# Mutations in a minibinder against the putative universal stress protein UspA

The surface that the binder covers on UspA, a putative universal stress protein from Nonlabens ulvanivorans, comprises an exposed strand, neighbouring loops and a helix bearing both hydrophobic and charged side chains. The structures and binding changes described here are computational predictions, not experimental observations.

Target sequence: MKKILLPTDFSKASINAMEYAVQLFKNEKCTFYVLNTYEPVALYTSTTYGNDPGLDLEIGELFKKKSKEQVQKVIDEVSSKYEDEHHHYKVISTFNMLSIEVNQLVKDYNIELIIMGDKWSYWS

Starting design, an 87-residue minibinder: DNNYLIKPYLFSPDTIVLLIRIDENISEEEKKEAIEEAKENVRIKGYKSVILVVKSKKQKEFAEELIKEVEKEAKKQGKKLEVYLKN

Structure prediction before any mutation:
């Protein structure tokens, strides 16, 4: 069973990388961990008209919900296009920096390979 | 402090989340300002999709009016719009 980490920011490049990975491991028993990390960062940082901690919590919850939905949508699109009974998908949506989350997941799940955009990394 | 808040957040390369809080005591002048500020945020270049989140306290009619104005601007800009209204 190969454990493959597939980070996505929902860009075309990240989806292309996922499609490539799924095709590369055709007929192999794989678990694909599809990861989106989110950090709700306002596009404009200005003098605030006040802080609203309850609102900040709501934004975090919204981002988590949308992240999970979008990851699942990408999985559904890729898996329906490249059906393979040997392939399993896991959704991971996390409030974190990408590099930190990747390092944690490699250790926690013994990730063998990371495929994102045009970059691949082998871990054992 | 104003009786409304509008913040754009980056969700993905193509999508922003536009958060709007409307306070119970929002004045008529503030309503006009909020509509124009919301439209300006829809006009931000480089994004094709907007997720509009409106939280309103006892201002449902104005929230719906603001949503309609944002929908008009999104259509004018050729952008996708998904709307969430919370009371």

Initially, the binder's first strand forms backbone hydrogen bonds with target V41 and L43, while binder Y9, F11 and V17 gather around target F63. Every mutation is made in the binder, starting from the running best.

## 1. Trial of P8->V

With P8->V, predicted binding to the target rises sharply, and the variant becomes the running best. Proline in the first strand makes a backbone hydrogen bond with target L43, whereas valine bonds with both L43 and Y44. Binder I6 also gains backbone bonds to target S46, although binder L10 loses its bond to target V41. Valine supplies the amide hydrogen that proline lacks, which probably lets the strands pair further.

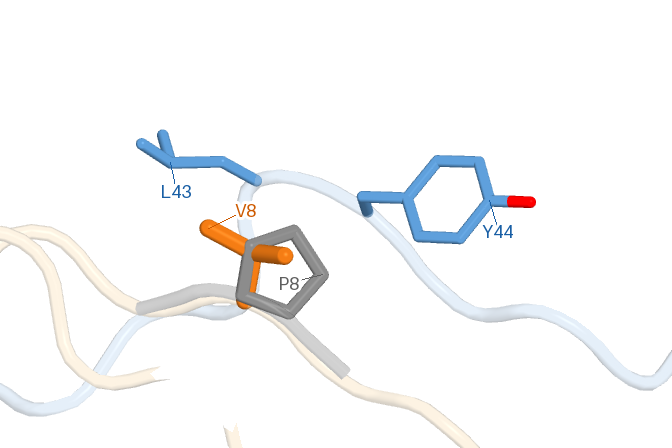
P8->V beside target L43 and Y44, with the old side chain in gray, the new one in orange and target residues in blue. Each close-up shows one of several predicted models, with close polar atoms joined by dashes; a bond that most other predictions lack is treated as absent in the text.

## 2. Trial of L5->V, V8->T and S12->M

After L5->V, V8->T and S12->M, the binder is predicted to hold the target more loosely than the running best does. T8 preserves the backbone bonds, but its packing shifts from target Y44 to L43. V5 gives up target T47, and M12 settles against target F10 and Q70 as binder F11 loses them. No single mutation can be blamed, and all are discarded.

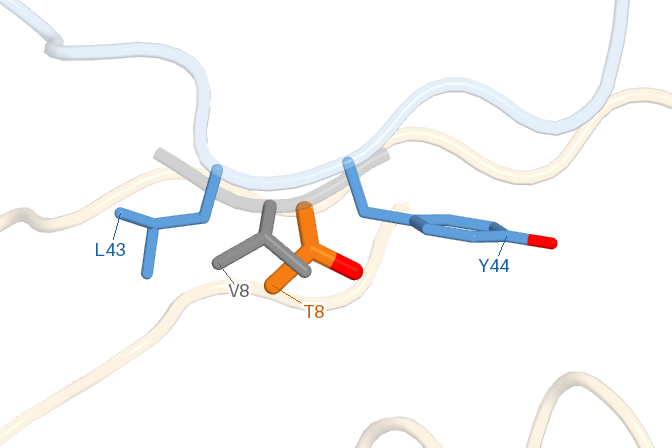
V8->T with target L43 and Y44.

## 3. Trial of E37->Y

For E37->Y, computed affinity declines from the running best, so glutamate stays. From the binder's first helix, E37 lies against target Y44 and hydrogen-bonds to it, while tyrosine only grazes target S46. The bulkier ring seems unable to replace the carboxylate as a partner for Y44.

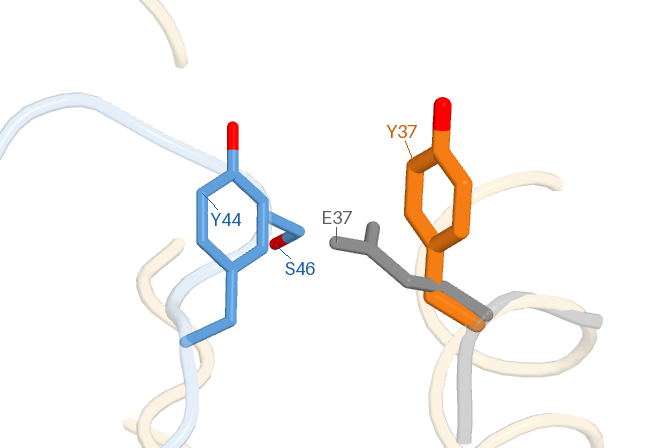
E37->Y with target Y44 and S46.

## 4. Trial of L19->Y

L19->Y makes little difference to predicted complex formation and is not retained. Both side chains reach from the second strand to target L55 and I59, and tyrosine adds a hydrogen bond to target D52. That exposed bond may be worth little more than the bonds to water it replaces.

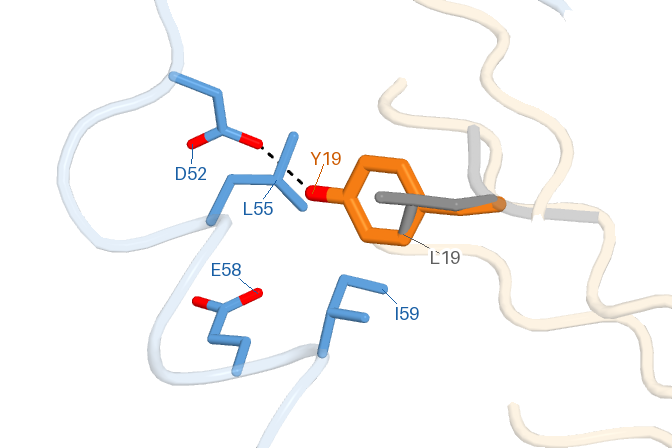
L19->Y with target D52, L55, E58 and I59.

## 5. Trial of N2->K, V17->F and Y84->E

The outcome of N2->K, V17->F and Y84->E is an improvement in modelled engagement of the target, and all are carried forward. In the second strand, F17 keeps valine's contacts with target L62 and F63 and extends to K66. E84 largely surrenders tyrosine's contact with target L62, which binder V53 now meets, and K2 finds no lasting partner. Fuller coverage of the hydrophobic helix face is a plausible cause, but the contribution of F17 is not isolated.

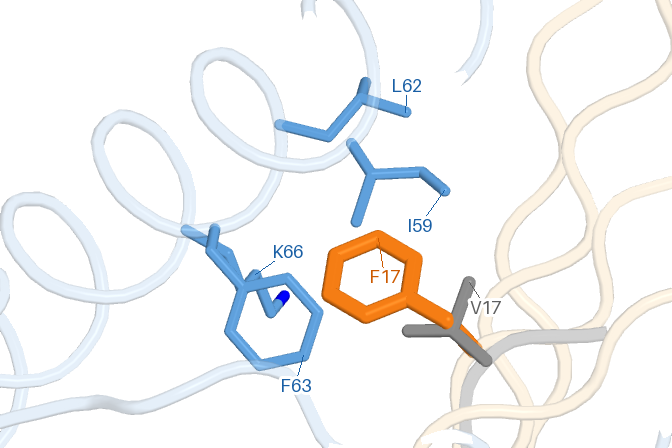
V17->F with target I59, L62, F63 and K66.

## 6. Trial of Y9->R

According to the prediction, Y9->R makes the binder worse at holding the target, and it is rejected. Tyrosine sits among target P40, V41, A42, I59 and F63. Arginine loses V41 and I59, and the backbone bonds from binder I6 to target S46 disappear. A flexible, charged side chain probably fills this nonpolar pocket less well than a ring.

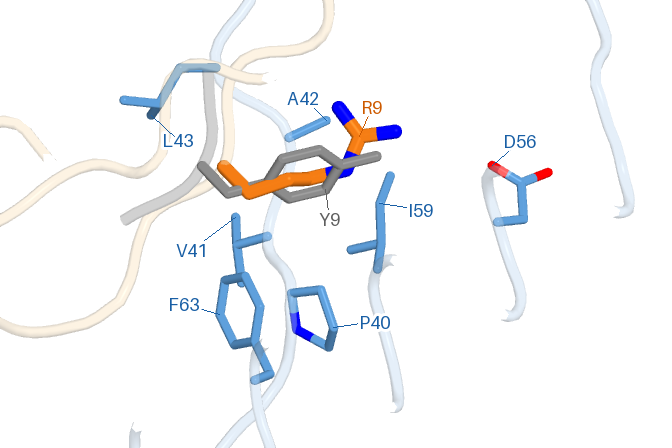
Y9->R with target P40, V41, A42, L43, I59 and F63.

## 7. Trial of I6->F, V8->P and Y9->F

If I6->F, V8->P and Y9->F are made together, predicted binding falls steeply, and the running best stands. F9 retains tyrosine's pocket contacts, but P8 loses the backbone bond to target Y44, and F6 loses those to target S46. The shortened pairing is consistent with proline's effect in trial 1, though the other mutations may contribute.

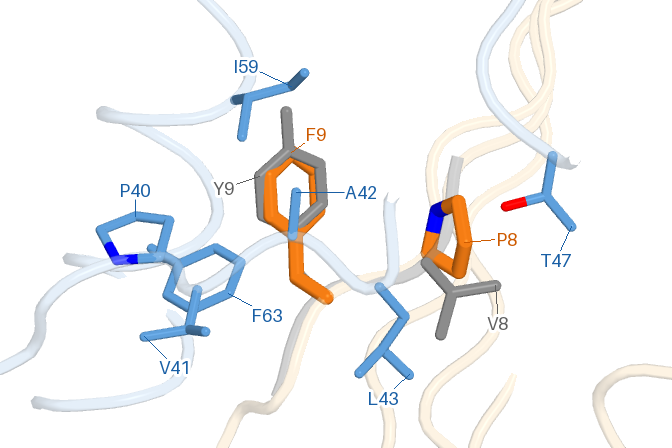
Y9->F and V8->P with target P40, V41, A42, L43, I59 and F63.

## 8. Trial of D1->Q

After D1->Q, the binder is expected to grip the target more tightly, making this the running best. The terminal aspartate has no stable contact, and glutamine merely brushes target Y49. Elsewhere, binder P13 exchanges target D9 for F10 and S11. These small shifts do not clearly explain the gain.

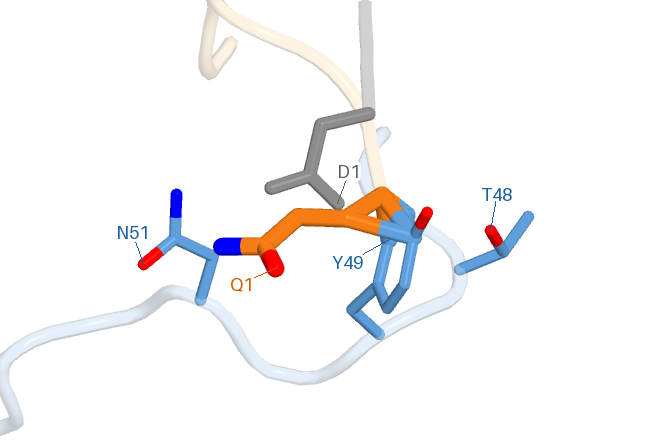
D1->Q with target T48, Y49 and N51.

## 9. Trial of I6->F, L10->N and S12->E

With I6->F, L10->N and S12->E, computed affinity drops far below the running best, and none is kept. F6 remains bonded to the target backbone at S46. N10 gains a backbone bond to target V41 but loses leucine's packing against L43. E12 scarcely reaches target F10, which serine contacted, and binder F11 loses target F10 and Q70. Reduced hydrophobic contact may outweigh the added bonding.

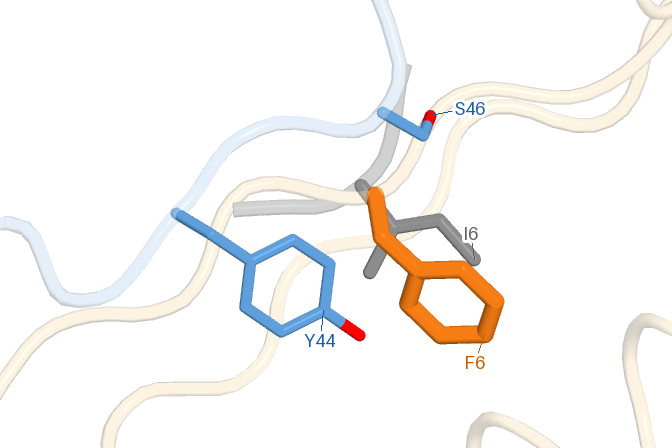
I6->F with target Y44 and S46.

## 10. Trial of V54->I

V54->I brings a large loss in predicted complex formation, so valine remains. In the third strand, valine touches target E58, whereas isoleucine has no persistent target contact. This seems too little to explain such a loss. The extra methylene might disturb the binder's own packing, but that is conjecture.

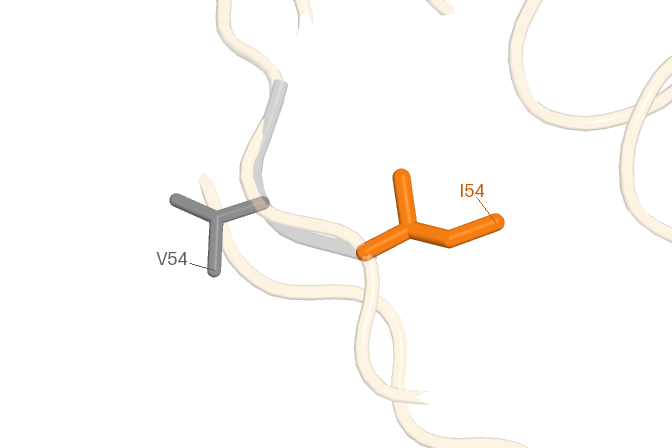
V54->I, with the old binder laid onto the new pose and no target residue near enough to draw.

## 11. Trial of V8->L, L19->Y and E82->D

The outcome of V8->L, L19->Y and E82->D is stronger modelled engagement, and this variant becomes the running best. L8 preserves the backbone bonds and covers target L43 as well as Y44. Where L19 touched target D56, Y19 spreads across L55, E58, I59 and L62 and hydrogen-bonds to E58. D82 keeps the salt bridge to target K66, despite the like charge of target E69 nearby. Because L19->Y alone was neutral in an earlier background, the gain cannot simply be assigned to it.

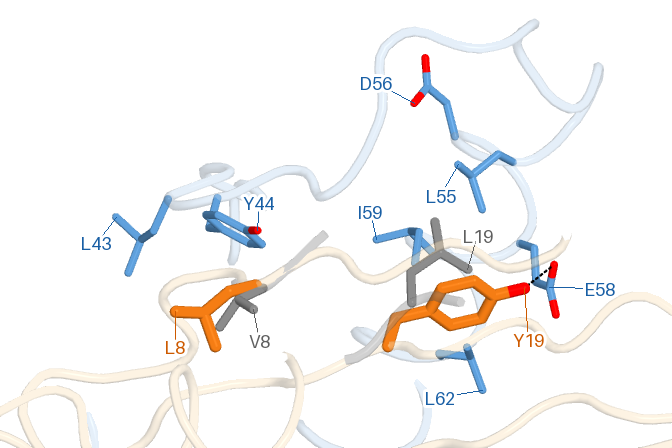
V8->L and L19->Y with target L43, Y44, L55, E58, I59 and L62.

## 12. Trial of L8->P, Y9->K and L10->P

According to the prediction, L8->P, Y9->K and L10->P make the binder much worse at holding the target, and they are discarded. The pose shifts, and backbone bonds to target V41, L43, Y44 and S46 vanish. K9 retains only target F63 from the pocket and meets Y49 instead. The prolines probably break the strand pairing, although their effect is confounded with removal of the ring.

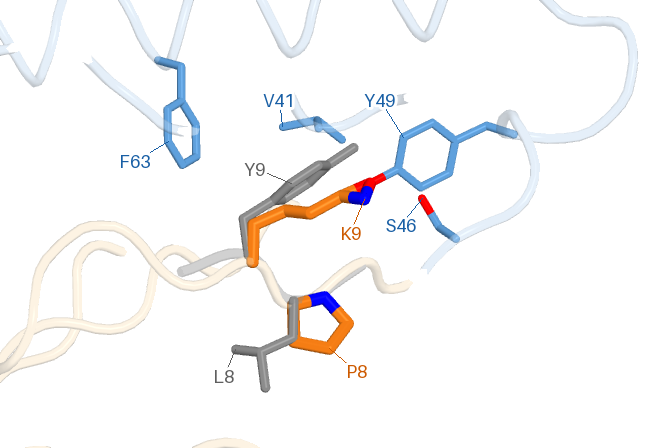
Y9->K and L8->P with target V41, S46, Y49 and F63, the old binder laid onto the new pose.

## 13. Trial of K7->L, E37->A and Y47->F

With K7->L, E37->A and Y47->F, predicted binding goes down, and the running best is unchanged. L7 adds target L55 to the existing T45 contact, and binder position 47 only skims target L43 with either ring. A37 loses the hydrogen bond to target Y44 and the contacts with Y44 and S46. Together with trial 3, this points to the missing glutamate without proving it responsible.

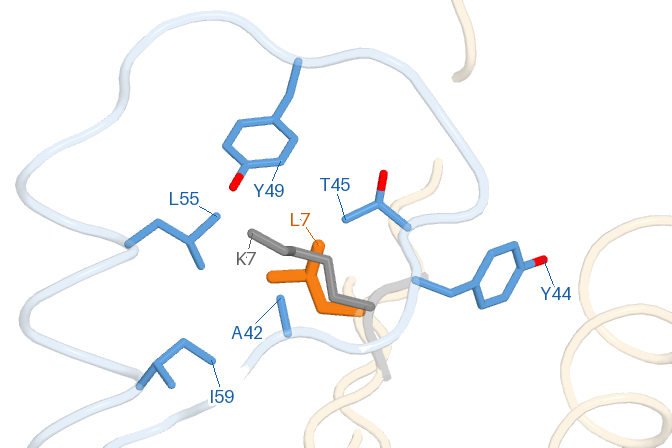
K7->L with target A42, Y44, T45, Y49, L55 and I59.

## 14. Trial of Y19->E

After Y19->E, the modelled hold on the target is far looser, so tyrosine stays. Of its contacts with target L55, E58, I59 and L62, only I59 survives, and the new carboxylate lies near target D56. Lost hydrophobic coverage and charge repulsion are likely causes, and new salt bridges from binder K7 and R21 do not compensate.

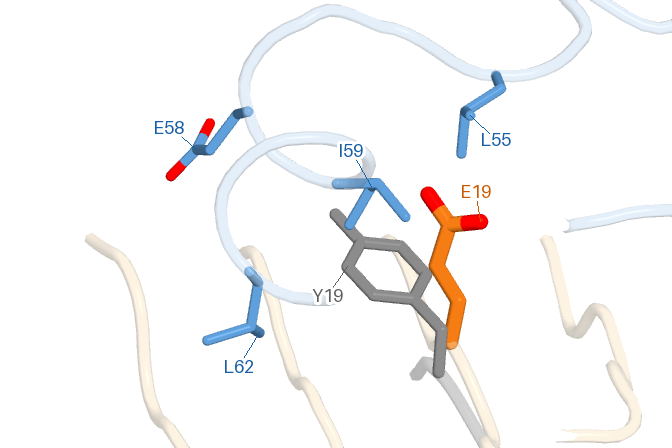
Y19->E with target L55, E58, I59 and L62.

## 15. Trial of Y9->R

For Y9->R in the current background, computed affinity declines steeply, and the mutation is again rejected. Arginine keeps target P40, V41, A42 and F63 but loses I59, and binder I6 loses its bonds to target S46. Both losses also occur in trial 6, suggesting that the ring helps to position the whole strand.

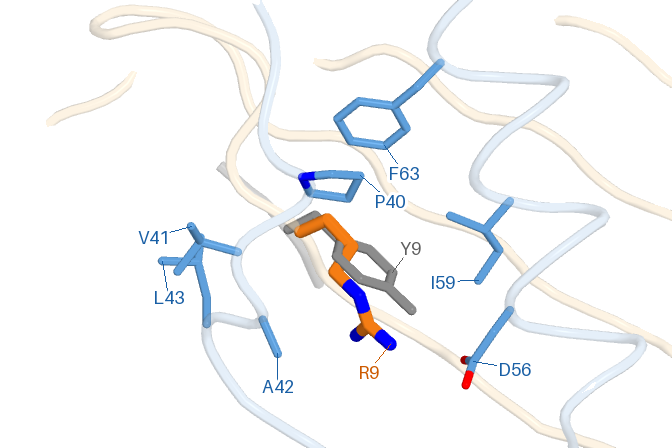
Y9->R with target P40, V41, A42, L43, I59 and F63.

## 16. Trial of R21->F

R21->F weakens predicted complex formation and is not adopted. This second-strand position trades a salt bridge with target D52 for contact with target Y49, while binder L10 loses its backbone bond to target V41. A positive charge appears to suit this acidic neighbourhood better than an aromatic ring.

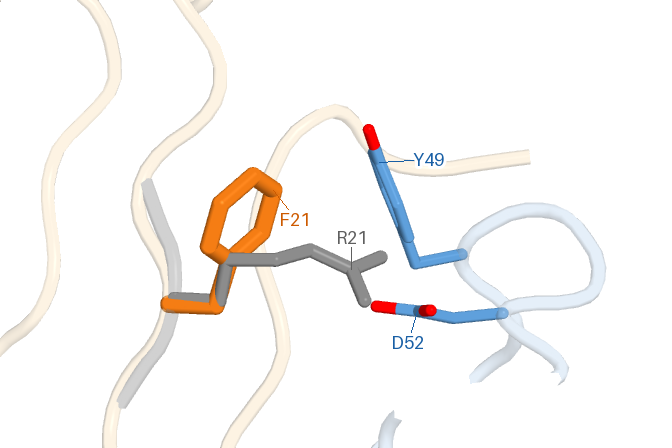
R21->F with target Y49 and D52.

## 17. Trial of K86->M

K86->M leaves modelled engagement essentially unchanged, and lysine is retained. Both side chains rest against target L62 from the fourth strand. The contact presumably relies on lysine's aliphatic stem, for which methionine can substitute.

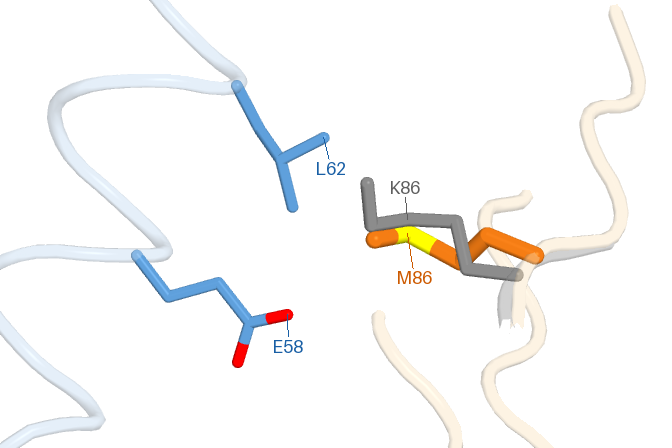
K86->M with target E58 and L62.

## 18. Trial of K7->N

According to the prediction, K7->N makes the binder neither clearly better nor worse at holding the target, so the running best stands. Asparagine touches target T45 as lysine does, suggesting that this contact needs neither length nor charge.

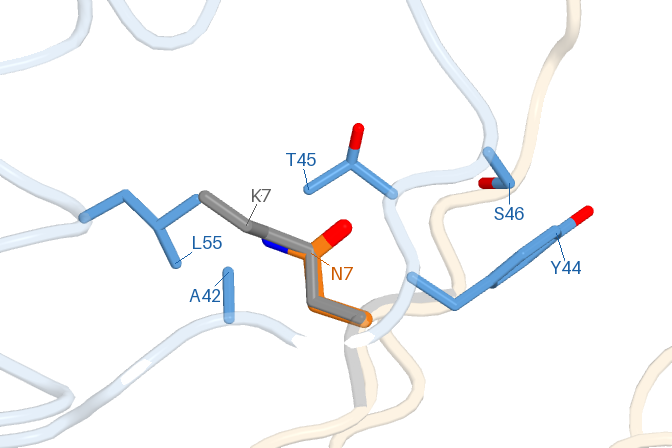
K7->N with target A42, Y44, T45, S46 and L55.

## The resulting design and the target's preferences

The best design overall comes from trial 11. It carries D1->Q, N2->K, P8->L, V17->F, L19->Y, E82->D and Y84->E, and is predicted to bind far better than the start, with a confidently modelled interface.

Final sequence: QKNYLIKLYLFSPDTIFLYIRIDENISEEEKKEAIEEAKENVRIKGYKSVILVVKSKKQKEFAEELIKEVEKEAKKQGKKLDVELKN

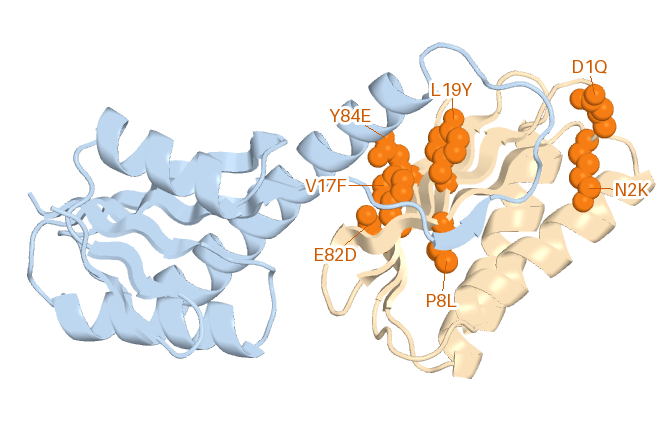
The final complex, with the target in pale blue, the binder in pale orange and side chains differing from the start as orange spheres.

The predictions favor an unbroken strand at binder positions 6 to 10, paired with the target backbone from V41 to S46. Valine or leucine suits position 8, and position 9 prefers tyrosine to arginine in the pocket lined by target P40, I59 and F63. In the favored design, binder L10 covers target L43, while F11, F17 and Y19 cover the hydrophobic helix face.

Around this core, the predictions favor binder E37 for its hydrogen bond to target Y44 and binder R21 opposite target D52. Acidic binder positions 82 and 84 complement target K66, with 84 also reaching K65, though neither is tested alone. Positions 7 and 86 tolerate the single substitutions tried. The changes to avoid are proline in the pairing strand, a positive charge at 9, a negative charge at 19 and, for reasons that remain unclear, isoleucine at 54.